# Substitutions in a minibinder against a pyridoxamine 5'-phosphate oxidase N-terminal domain-containing protein

The target is a pyridoxamine 5'-phosphate oxidase N-terminal domain-containing protein.

Target sequence: MTLPDGLLALLRAPSTCYLATVMSDGSPQLTQVWVDTDGEHVVINSVSTHLKVRNVRRDPRVALTVSDPAHPSGFMQVRGRVIDITEAGGAEHIDELSHKYTGRPYPWYGGRDQVRVILTIEAEKISGTGI

Starting binder sequence: GLSDEELVKKIAKQIKKLMKEFAKEGIEFTAQDYYMTAYEIVDSNVDPDDEDKDEEYIQRKTQKLAKKVLKYLKKNGVKVSGLDFLQ

Backbone model:
């Protein structure tokens, strides 16, 4: 699905993002994440062993919101699915996200032996007030 | 999985390491950095197959252990000030 310019602008900015994944019992898990885009997908970084990654390996369906805290009425919602999970480039990607959000390299709060993964999300439905 | 005592020591060790790294670069190590360190270590030590240990569990465990880590660091002579939201 083509991402609208309003969503691309939010994804390229240090926007607030909440990601919902599906637990094995079907209930939602909601977590705050850093987000960006490759121009065609929503892209998230996580740790390979974290619950949200386990959830999407079992059930790839996700939902997320993206908002600019400086313009809170301009938020967007995405429903979609994770179409790729890769370790390749994961450490570099979390560092890029850290620079975007904090202006500094990622400090590796959990230690450098963590395996970071990139989650690539294909959007299926997009809506919001900031289109 | 690590016991709570082992997690406290692991978190404390990482906090001391990060405080030194931040200090070398002239960057303030904030209460948010402290919380994120505890959170990431707790989250990484939850059994990924244990679905009862969701985000709510991880958040509560992080708050509990962050308080224990603070006491542990103070007992071992490490100064950690300005951590108001650890309550």
């Amino acid at each position: 699905m083509t991402l609208p310019d309003g969503l691309l602008a939010l994804l390229r900015a240090p926007s607030t993002c909440y990601l919902a994944t599906v637990m094995s019992d079907g209930s939602p898990q909601l977590t705050q994440v850093w987000v960006d885009t490759d121009g065609e997908h929503v892209v998230i970084n996580s740790v390979s062993t974290h619950l949200k990654v386990r959830n999407v390996r079992r059930d790839p369906r996700v939902a997320l919101t993206v908002s600019d805290p400086a313009h809170p009425s301009g938020f967007m919602q995405v429903r979609g699915r994770v179409i790729d999970i890769t370790e390749a480039g994961g450490a570099e990607h979390i560092d890029e996200l850290s620079h975007k959000y904090t202006g500094r390299p990622y400090p590796w709060y959990g230690g450098r032996d963590q395996v970071r993964v990139i989650l690539t999300i294909e959007a299926e439905k997009i809506s919001g007030t900031g289109i | 999985g690590l016991s709570d005592e082992e997690l406290v020591k692991k978190i404390a060790k990482q906090i001391k390491k990060l405080m030194k790294e931040f200090a070398k670069e002239g960057i303030e190590f904030t209460a948010q950095d402290y919380y994120m360190t505890a959170y990431e270590i707790v989250d990484s030590n939850v059994d990924p197959d244990d679905e009862d240990k969701d985000e709510e569990y991880i958040q509560r465990k992080t708050q509990k252990l962050a308080k224990k880590v603070l006491k542990y660091l103070k007992k071992n002579g490490v100064k950690v000030s300005g951590l108001d939201f650890l309550q």

All structures and outcomes below are computed predictions, and none is a laboratory measurement.

(1) The first mutant carries D43H/D54L. In the starting binder, D43 in helix 2 hydrogen-bonds to and packs against target H50, while loop residue D54 grazes target M23 and L51. D43H/D54L is predicted to impair binding severely. No reliable binding arrangement emerges, so the new contacts are unknown. Losing the acidic partner of target H50 may matter, but the two substitutions cannot be separated. The starting design remains the running best.

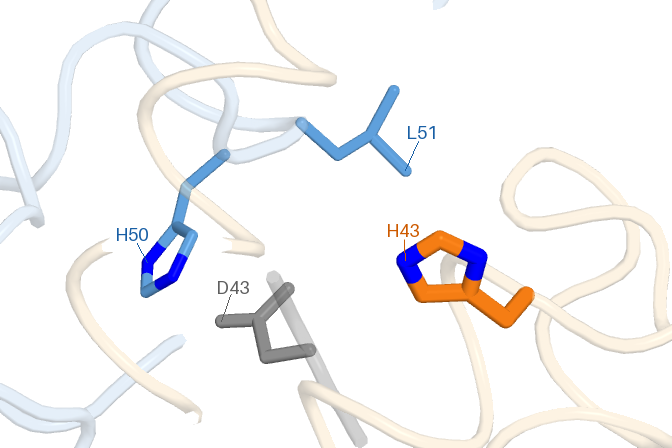
D43H beside target H50 and L51, overlaid on the starting design's pose, with the old side chain gray, the new one orange and target residues blue. Dashes in these pictures mark polar contacts in a single prediction; the text goes by what most predictions agree on, which may be fewer bonds.

(2) E51P replaces a binder loop glutamate that lies against target M23 and S24, hydrogen-bonds to S24 and forms a salt bridge with target R58. After E51P, the binder is expected to bind tighter. The proline makes no persistent target contact in this model, and binder T37 loses its packing on target Y109. The contacts do not explain the gain, although proline restricts the backbone and may steady the loop. This mutant becomes the running best.

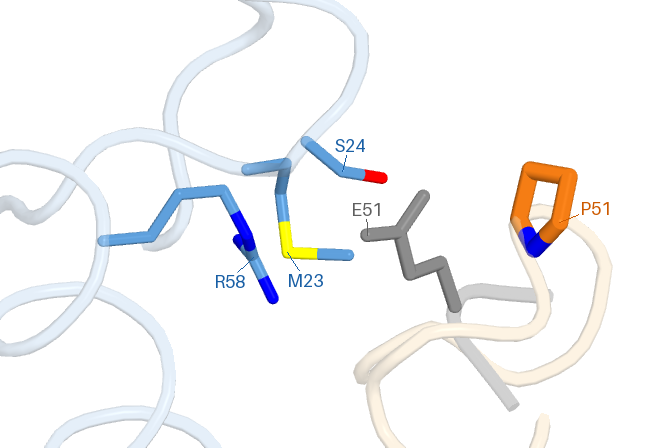
E51P with target M23, S24 and R58.

(3) Y39M/E40P/V46I alters helix 2 and the following loop. Binder Y39 brushes target T31, and V46 makes a backbone hydrogen bond to target R54. E40 packs on target Y109, pairs with R116 and bonds through its backbone to H50. On the modelled evidence, Y39M/E40P/V46I is a major loss for binding. The complex cannot be placed with confidence. Proline lacks the amide hydrogen that a helix needs, making E40P the likeliest cause, though it is not tested alone.

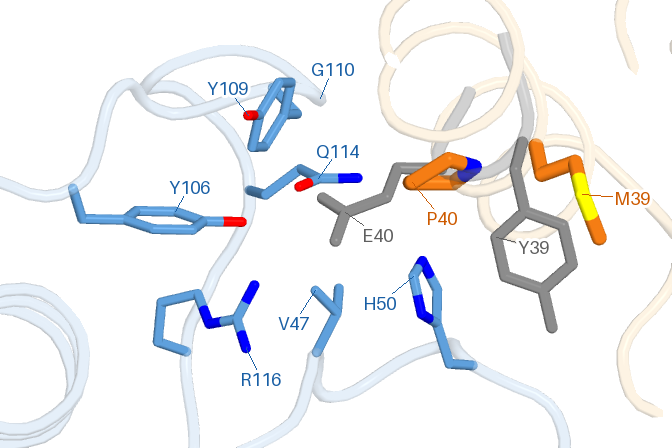
E40P and Y39M, with target residues including H50, Y109 and R116.

(4) S44K/V46A replaces the helix 2 serine that hydrogen-bonds to target H50 and Q114, and the loop valine whose backbone bonds to target R54. The variant shows essentially unchanged predicted binding. The binder shifts, and K44 reaches the target's G110 backbone and forms a salt bridge with D113. Binder Q14 gains a bond to the target's Y109 backbone. However, A46 has no lasting contact, the E40 salt bridge disappears, and D43 and P48 lose their packing on the target. These changes appear to cancel, and the running best is retained.

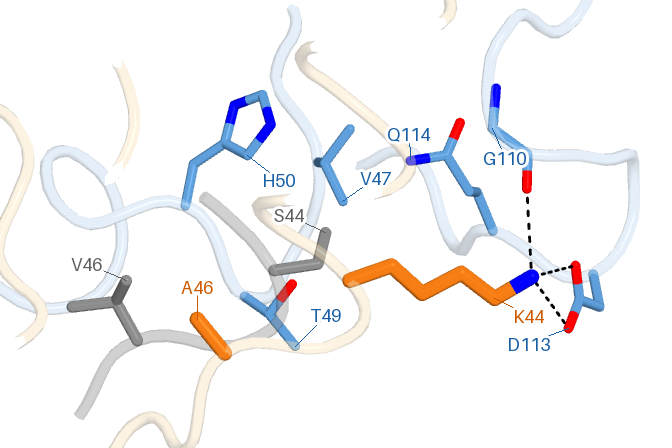
S44K and V46A, with target residues including H50, G110, D113 and Q114.

(5) In F22L/I41Y, the original binder residues are F22 in helix 1, which rests on target P107, and I41 in helix 2, which skims target Y109 and G110. F22L/I41Y is predicted to weaken binding. Y41 packs on target G110 and bonds to its backbone, and binder E40 and D43 also gain contacts, but L22 only grazes target R104. Aromatic rings stack well on proline, so losing that pairing may outweigh the additions, although the tyrosine could also be at fault.

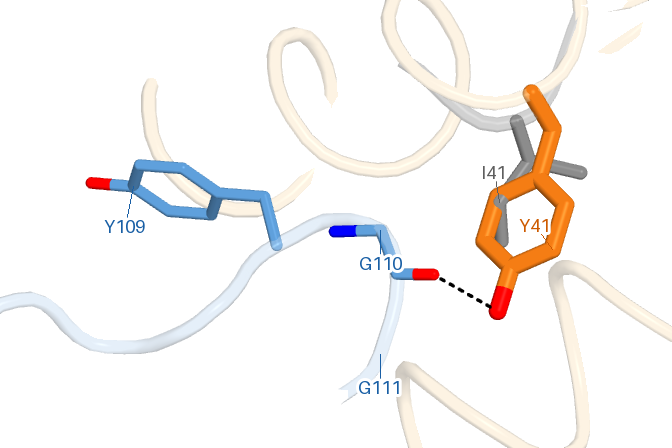
I41Y with target Y109, G110 and G111.

(6) L18F enlarges a helix 1 leucine that packs against target Y109. The predicted effect on the binder's hold is a drastic loosening. The model finds no dependable position for the binder. Both side chains are hydrophobic, so shape is the probable problem: a rigid ring may not fit where leucine meets the target tyrosine.

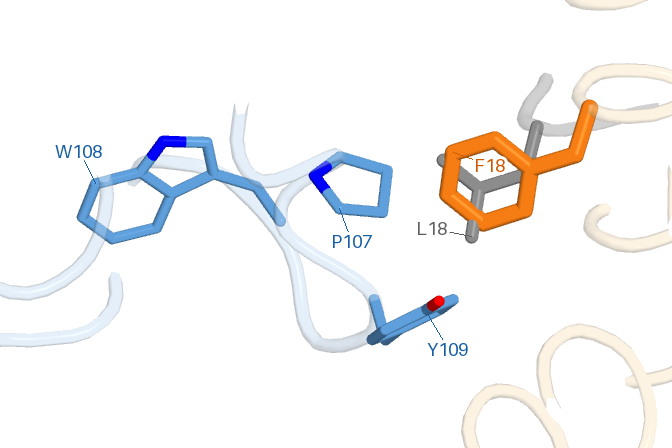
L18F with target P107, W108 and Y109.

(7) I41S puts a small polar residue in place of the helix 2 isoleucine that lightly touches target Y109 and G110. I41S is computed to impair binding. The serine has no consistent target contact. Binder S44 loses its bond to target Q114, although E40 and D43 gain bonds to target H50 and R54, respectively. Together with mutant 5, this suggests that a medium-sized aliphatic side chain suits the position, perhaps by supporting its neighbours.

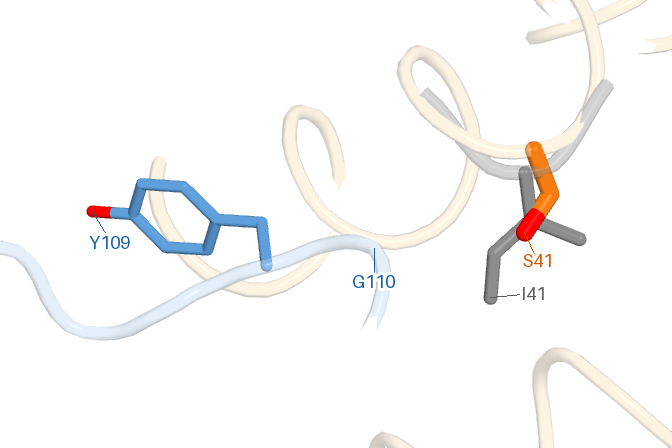
I41S with target Y109 and G110.

(8) S44I/P48E/D54F changes binder S44, which bonds to target H50 and Q114, loop residue P48, which packs on target R54, and D54, at the fringe of target M23 and L51. After these substitutions, the binder is predicted to bind more loosely. F54 packs against target L51 and R54, but I44 makes only glancing contacts and E48 none that persist. Isoleucine cannot replace the side-chain hydrogen bonds available to serine or lysine at position 44, which may contribute.

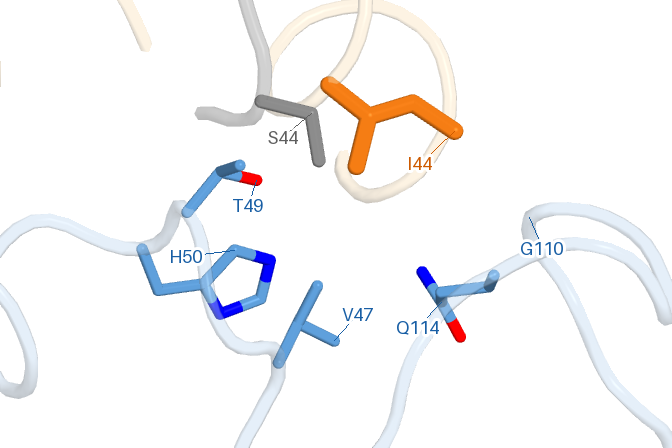
S44I with target V47, T49, H50, G110 and Q114.

(9) F22L/D43N/E55K involves all three binder helices. F22 lies on target P107, D43 engages target H50 and the L51 backbone, and E55 bonds to target Q29 and packs on T31. In the prediction, the combination is a heavy loss for binding. L22 again only brushes target R104. N43 and K55 keep their packing but lose the hydrogen bonds, and binder E40 parts from target R116. Several anchors weaken together, so no single substitution can be blamed.

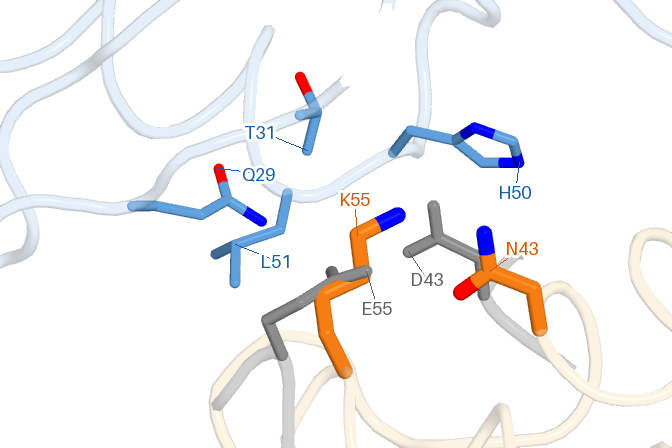
E55K and D43N with target Q29, T31, H50 and L51.

(10) I27V/D43L shortens a binder loop residue that packs on target R104 and replaces the aspartate bonded to target H50 and the L51 backbone. The variant shows reduced binding in the model. V27 and L43 both keep their packing, and binder T37 regains target Y109, but the position 43 hydrogen bonds are gone. Histidine, asparagine and leucine each appear here in a losing mutant, which suggests a preference for aspartate, though each comes with other substitutions.

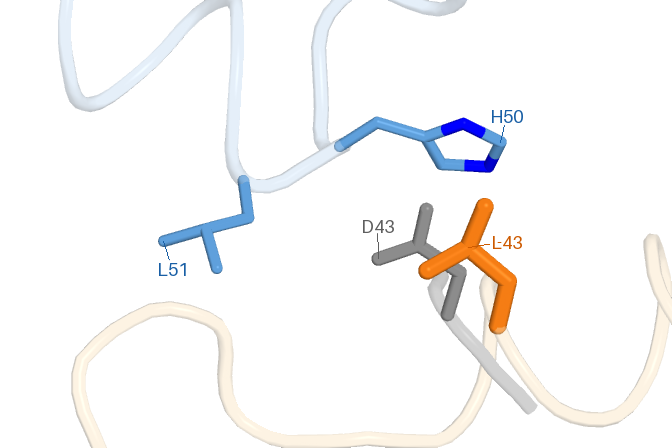
D43L with target H50 and L51.

(11) E55R reverses the charge of the helix 3 glutamate that bonds to target Q29 and lies against T31. E55R is expected to weaken binding. Arginine keeps the packing but loses the hydrogen bond, as lysine does in mutant 9. Both basic side chains are donors, so the site probably favors an acceptor or a negative charge.

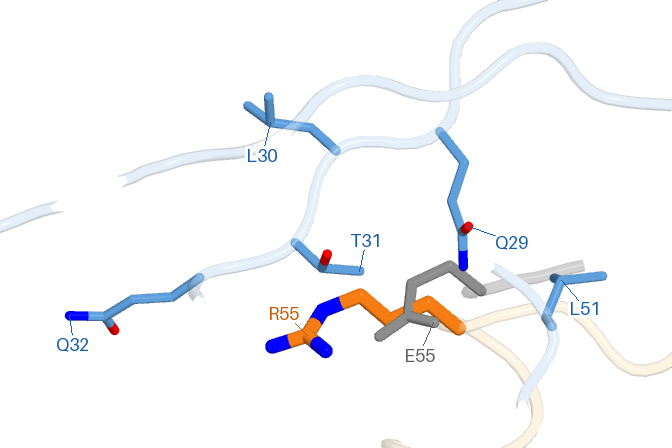
E55R with target residues including Q29 and T31.

(12) Q14W replaces a helix 1 glutamine that hydrogen-bonds to the backbone of target W108. The computed hold on the target is looser. W14 bonds to the target backbone at both W108 and Y109 and packs on G111, while binder P48 trades its packing on target R54 for a backbone bond. These contacts do not account for the loss, but a bulky ring may sit less easily against this loop than a flexible amide.

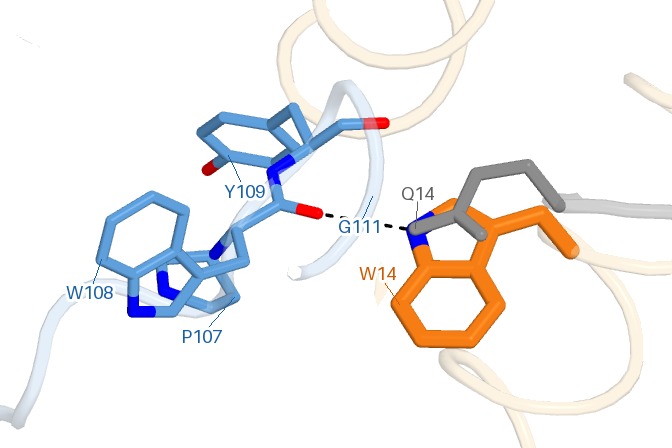
Q14W with target P107, W108, Y109 and G111.

(13) E40N/P48A shortens binder E40, which contacts target H50, Y109 and R116, and replaces the loop proline lying on target R54. E40N/P48A is predicted to improve binding. N40 gives up the R116 salt bridge but keeps the other contacts, packs on target G110 and bonds to Q114. A48 still packs on target R54. The compact amide may fit this site better, although the alanine could share the credit. Both substitutions join E51P in the running best.

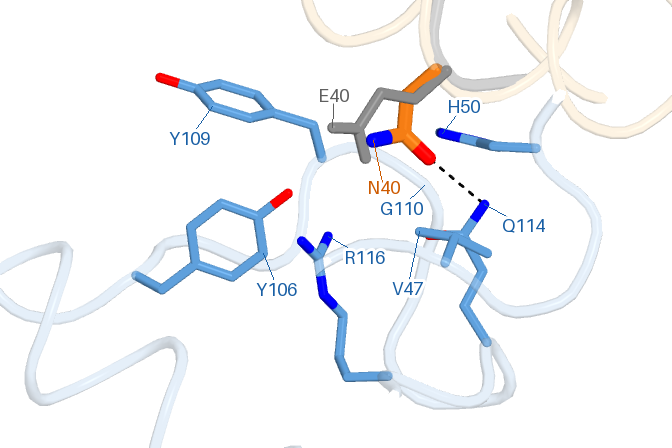
E40N with target residues including H50, Y109, G110, Q114 and R116.

(14) D33L replaces a helix 2 aspartate that both hydrogen-bonds to and packs against target Y109. After D33L, the binder is expected to bind far more loosely. Leucine retains the packing without the bond, and binder E55 loses its packing on target Q29 and T31. The tyrosine's hydroxyl probably needs a polar partner, which a hydrocarbon side chain cannot supply.

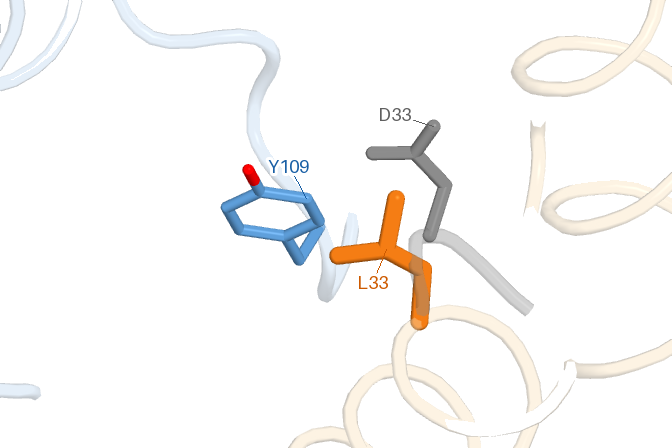
D33L with target Y109.

(15) A38V/K53Q/E56A changes binder A38 in helix 2 and E56 in helix 3, neither in regular contact with the target, and loop residue K53, which grazes target M23 and L51. As modelled, this is a gain for binding. The new residues remain just as peripheral. Elsewhere, binder Q14 adds a bond to the target's Y109 backbone and packs on G110, and N40 adds a bond to target H50. Binder S44 loses its bond to target Q114, and E55 its packing on Q29. The benefit is presumably indirect and cannot be assigned to one substitution. All three enter the running best.

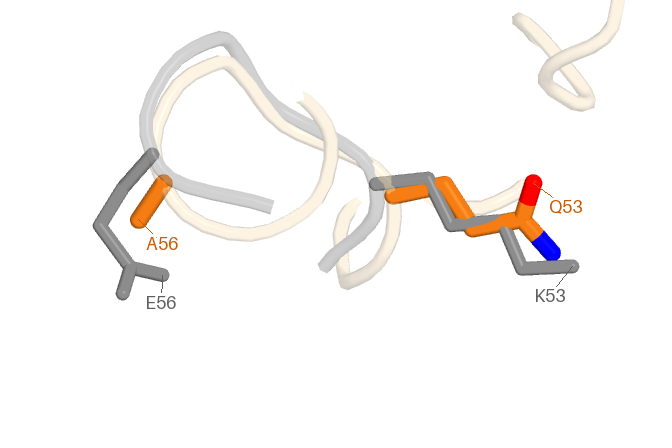
K53Q and E56A, with no target residue near enough to be drawn.

(16) M36R/D54E replaces a helix 2 methionine that packs on target Y109 and lengthens the loop aspartate bordering target M23 and L51. The variant shows reduced predicted binding. R36 still packs on the tyrosine, E54 contacts target M23 and bonds to S24, and binder S44 recovers target Q114. However, Q14 and N40 lose the contacts gained in mutant 15. A charge beside target Y109 may unsettle this region, though D54E could also contribute.

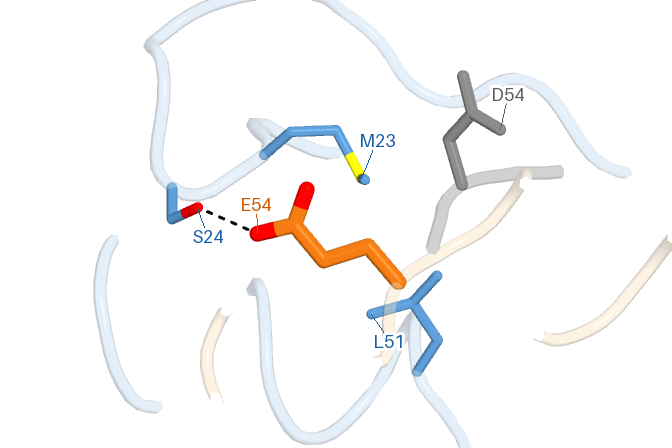
D54E with target M23, S24 and L51.

(17) Q14F/D50N replaces binder Q14, now bonded to the target's W108 and Y109 backbone and packed on G110, and loop residue D50, which brushes target S24. Q14F/D50N is computed to weaken binding. F14 keeps only the packing, and N50 stays marginal. Binder N40 loses a bond to target H50, and I41 its packing on target G110. Phenylalanine's side chain cannot form the backbone bonds, and mutant 12 also suggests that this position disfavors large rings.

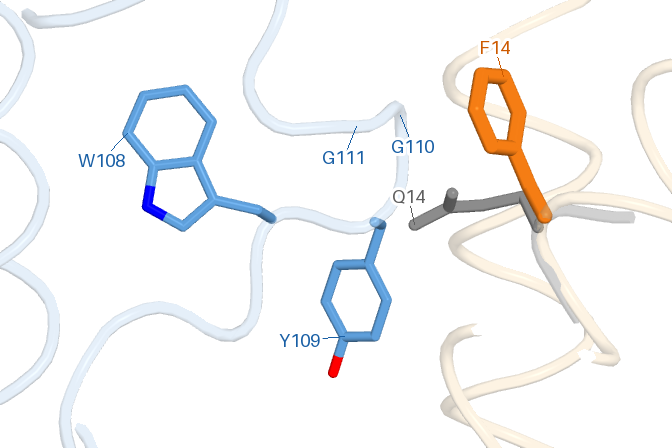
Q14F with target W108, Y109, G110 and G111.

(18) D33N/D50P neutralizes the binder aspartate that bonds to and packs on target Y109, and puts proline at the loop position skimming target S24. The predicted hold on the target is looser. N33 keeps the hydrogen bond but not the packing, and P50 makes no stable contact. Binder S44 regains target Q114, while Q14 and N40 again lose their added contacts. The loss is smaller than with D33L, consistent with the value of the bond, but the proline's share is unknown.

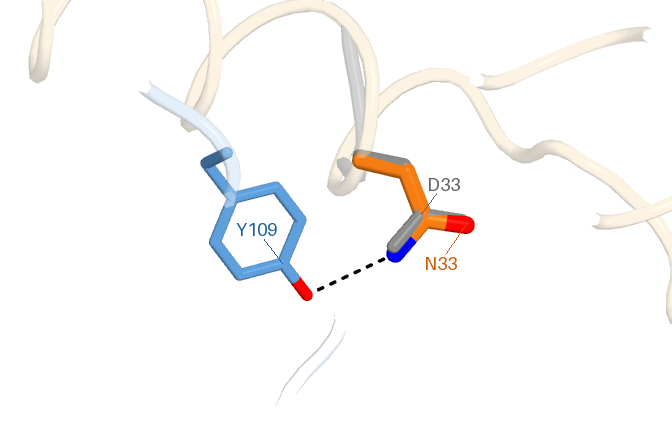
D33N with target Y109.

The best design overall is mutant 15, which carries A38V/E40N/P48A/E51P/K53Q/E56A. It is predicted to bind far better than the starting design, and its interface is modelled with confidence.

Final binder sequence: GLSDEELVKKIAKQIKKLMKEFAKEGIEFTAQDYYMTVYNIVDSNVDADDPDQDEAYIQRKTQKLAKKVLKYLKKNGVKVSGLDFLQ

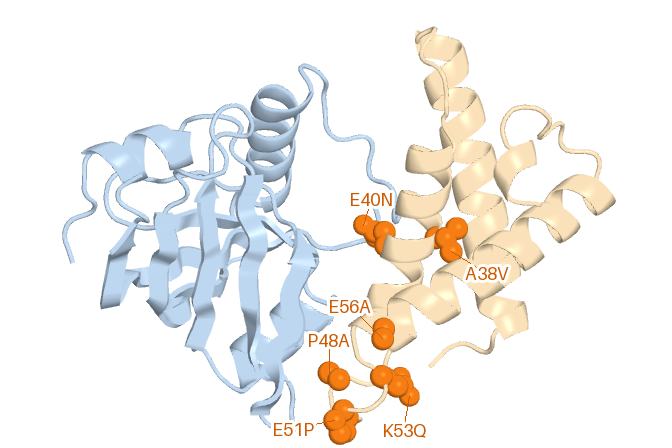
The final complex, with the target pale blue, the binder pale orange and side chains that differ from the start shown as orange spheres.

The predictions favor a binder that surrounds the target loop from P107 to G110, especially Y109. On the binder, this calls for leucine at 18, methionine at 36 and a hydrogen-bonding residue at 33, preferably aspartate. Glutamine at 14 bonds to the loop's backbone, phenylalanine at 22 covers target P107, and isoleucine at 41 rests on G110.

A second, more polar patch centres on target H50. It favors small hydrogen-bonding side chains at binder positions 40, 43 and 44, here asparagine, aspartate and serine. Binder V46 and A48 extend the interface toward target L51 and R54, P51 lies against target D25, and glutamate is preferred to a basic residue at 55.

The predictions argue against large rings at binder positions 14 and 18, serine at 41, and hydrophobic replacements at 33 and probably 43 and 44. Proline is favorable at loop position 51 but suspect at helical position 40. Added contacts alone are a poor guide, since two of the improving mutants give up a salt bridge and the other changes only peripheral residues.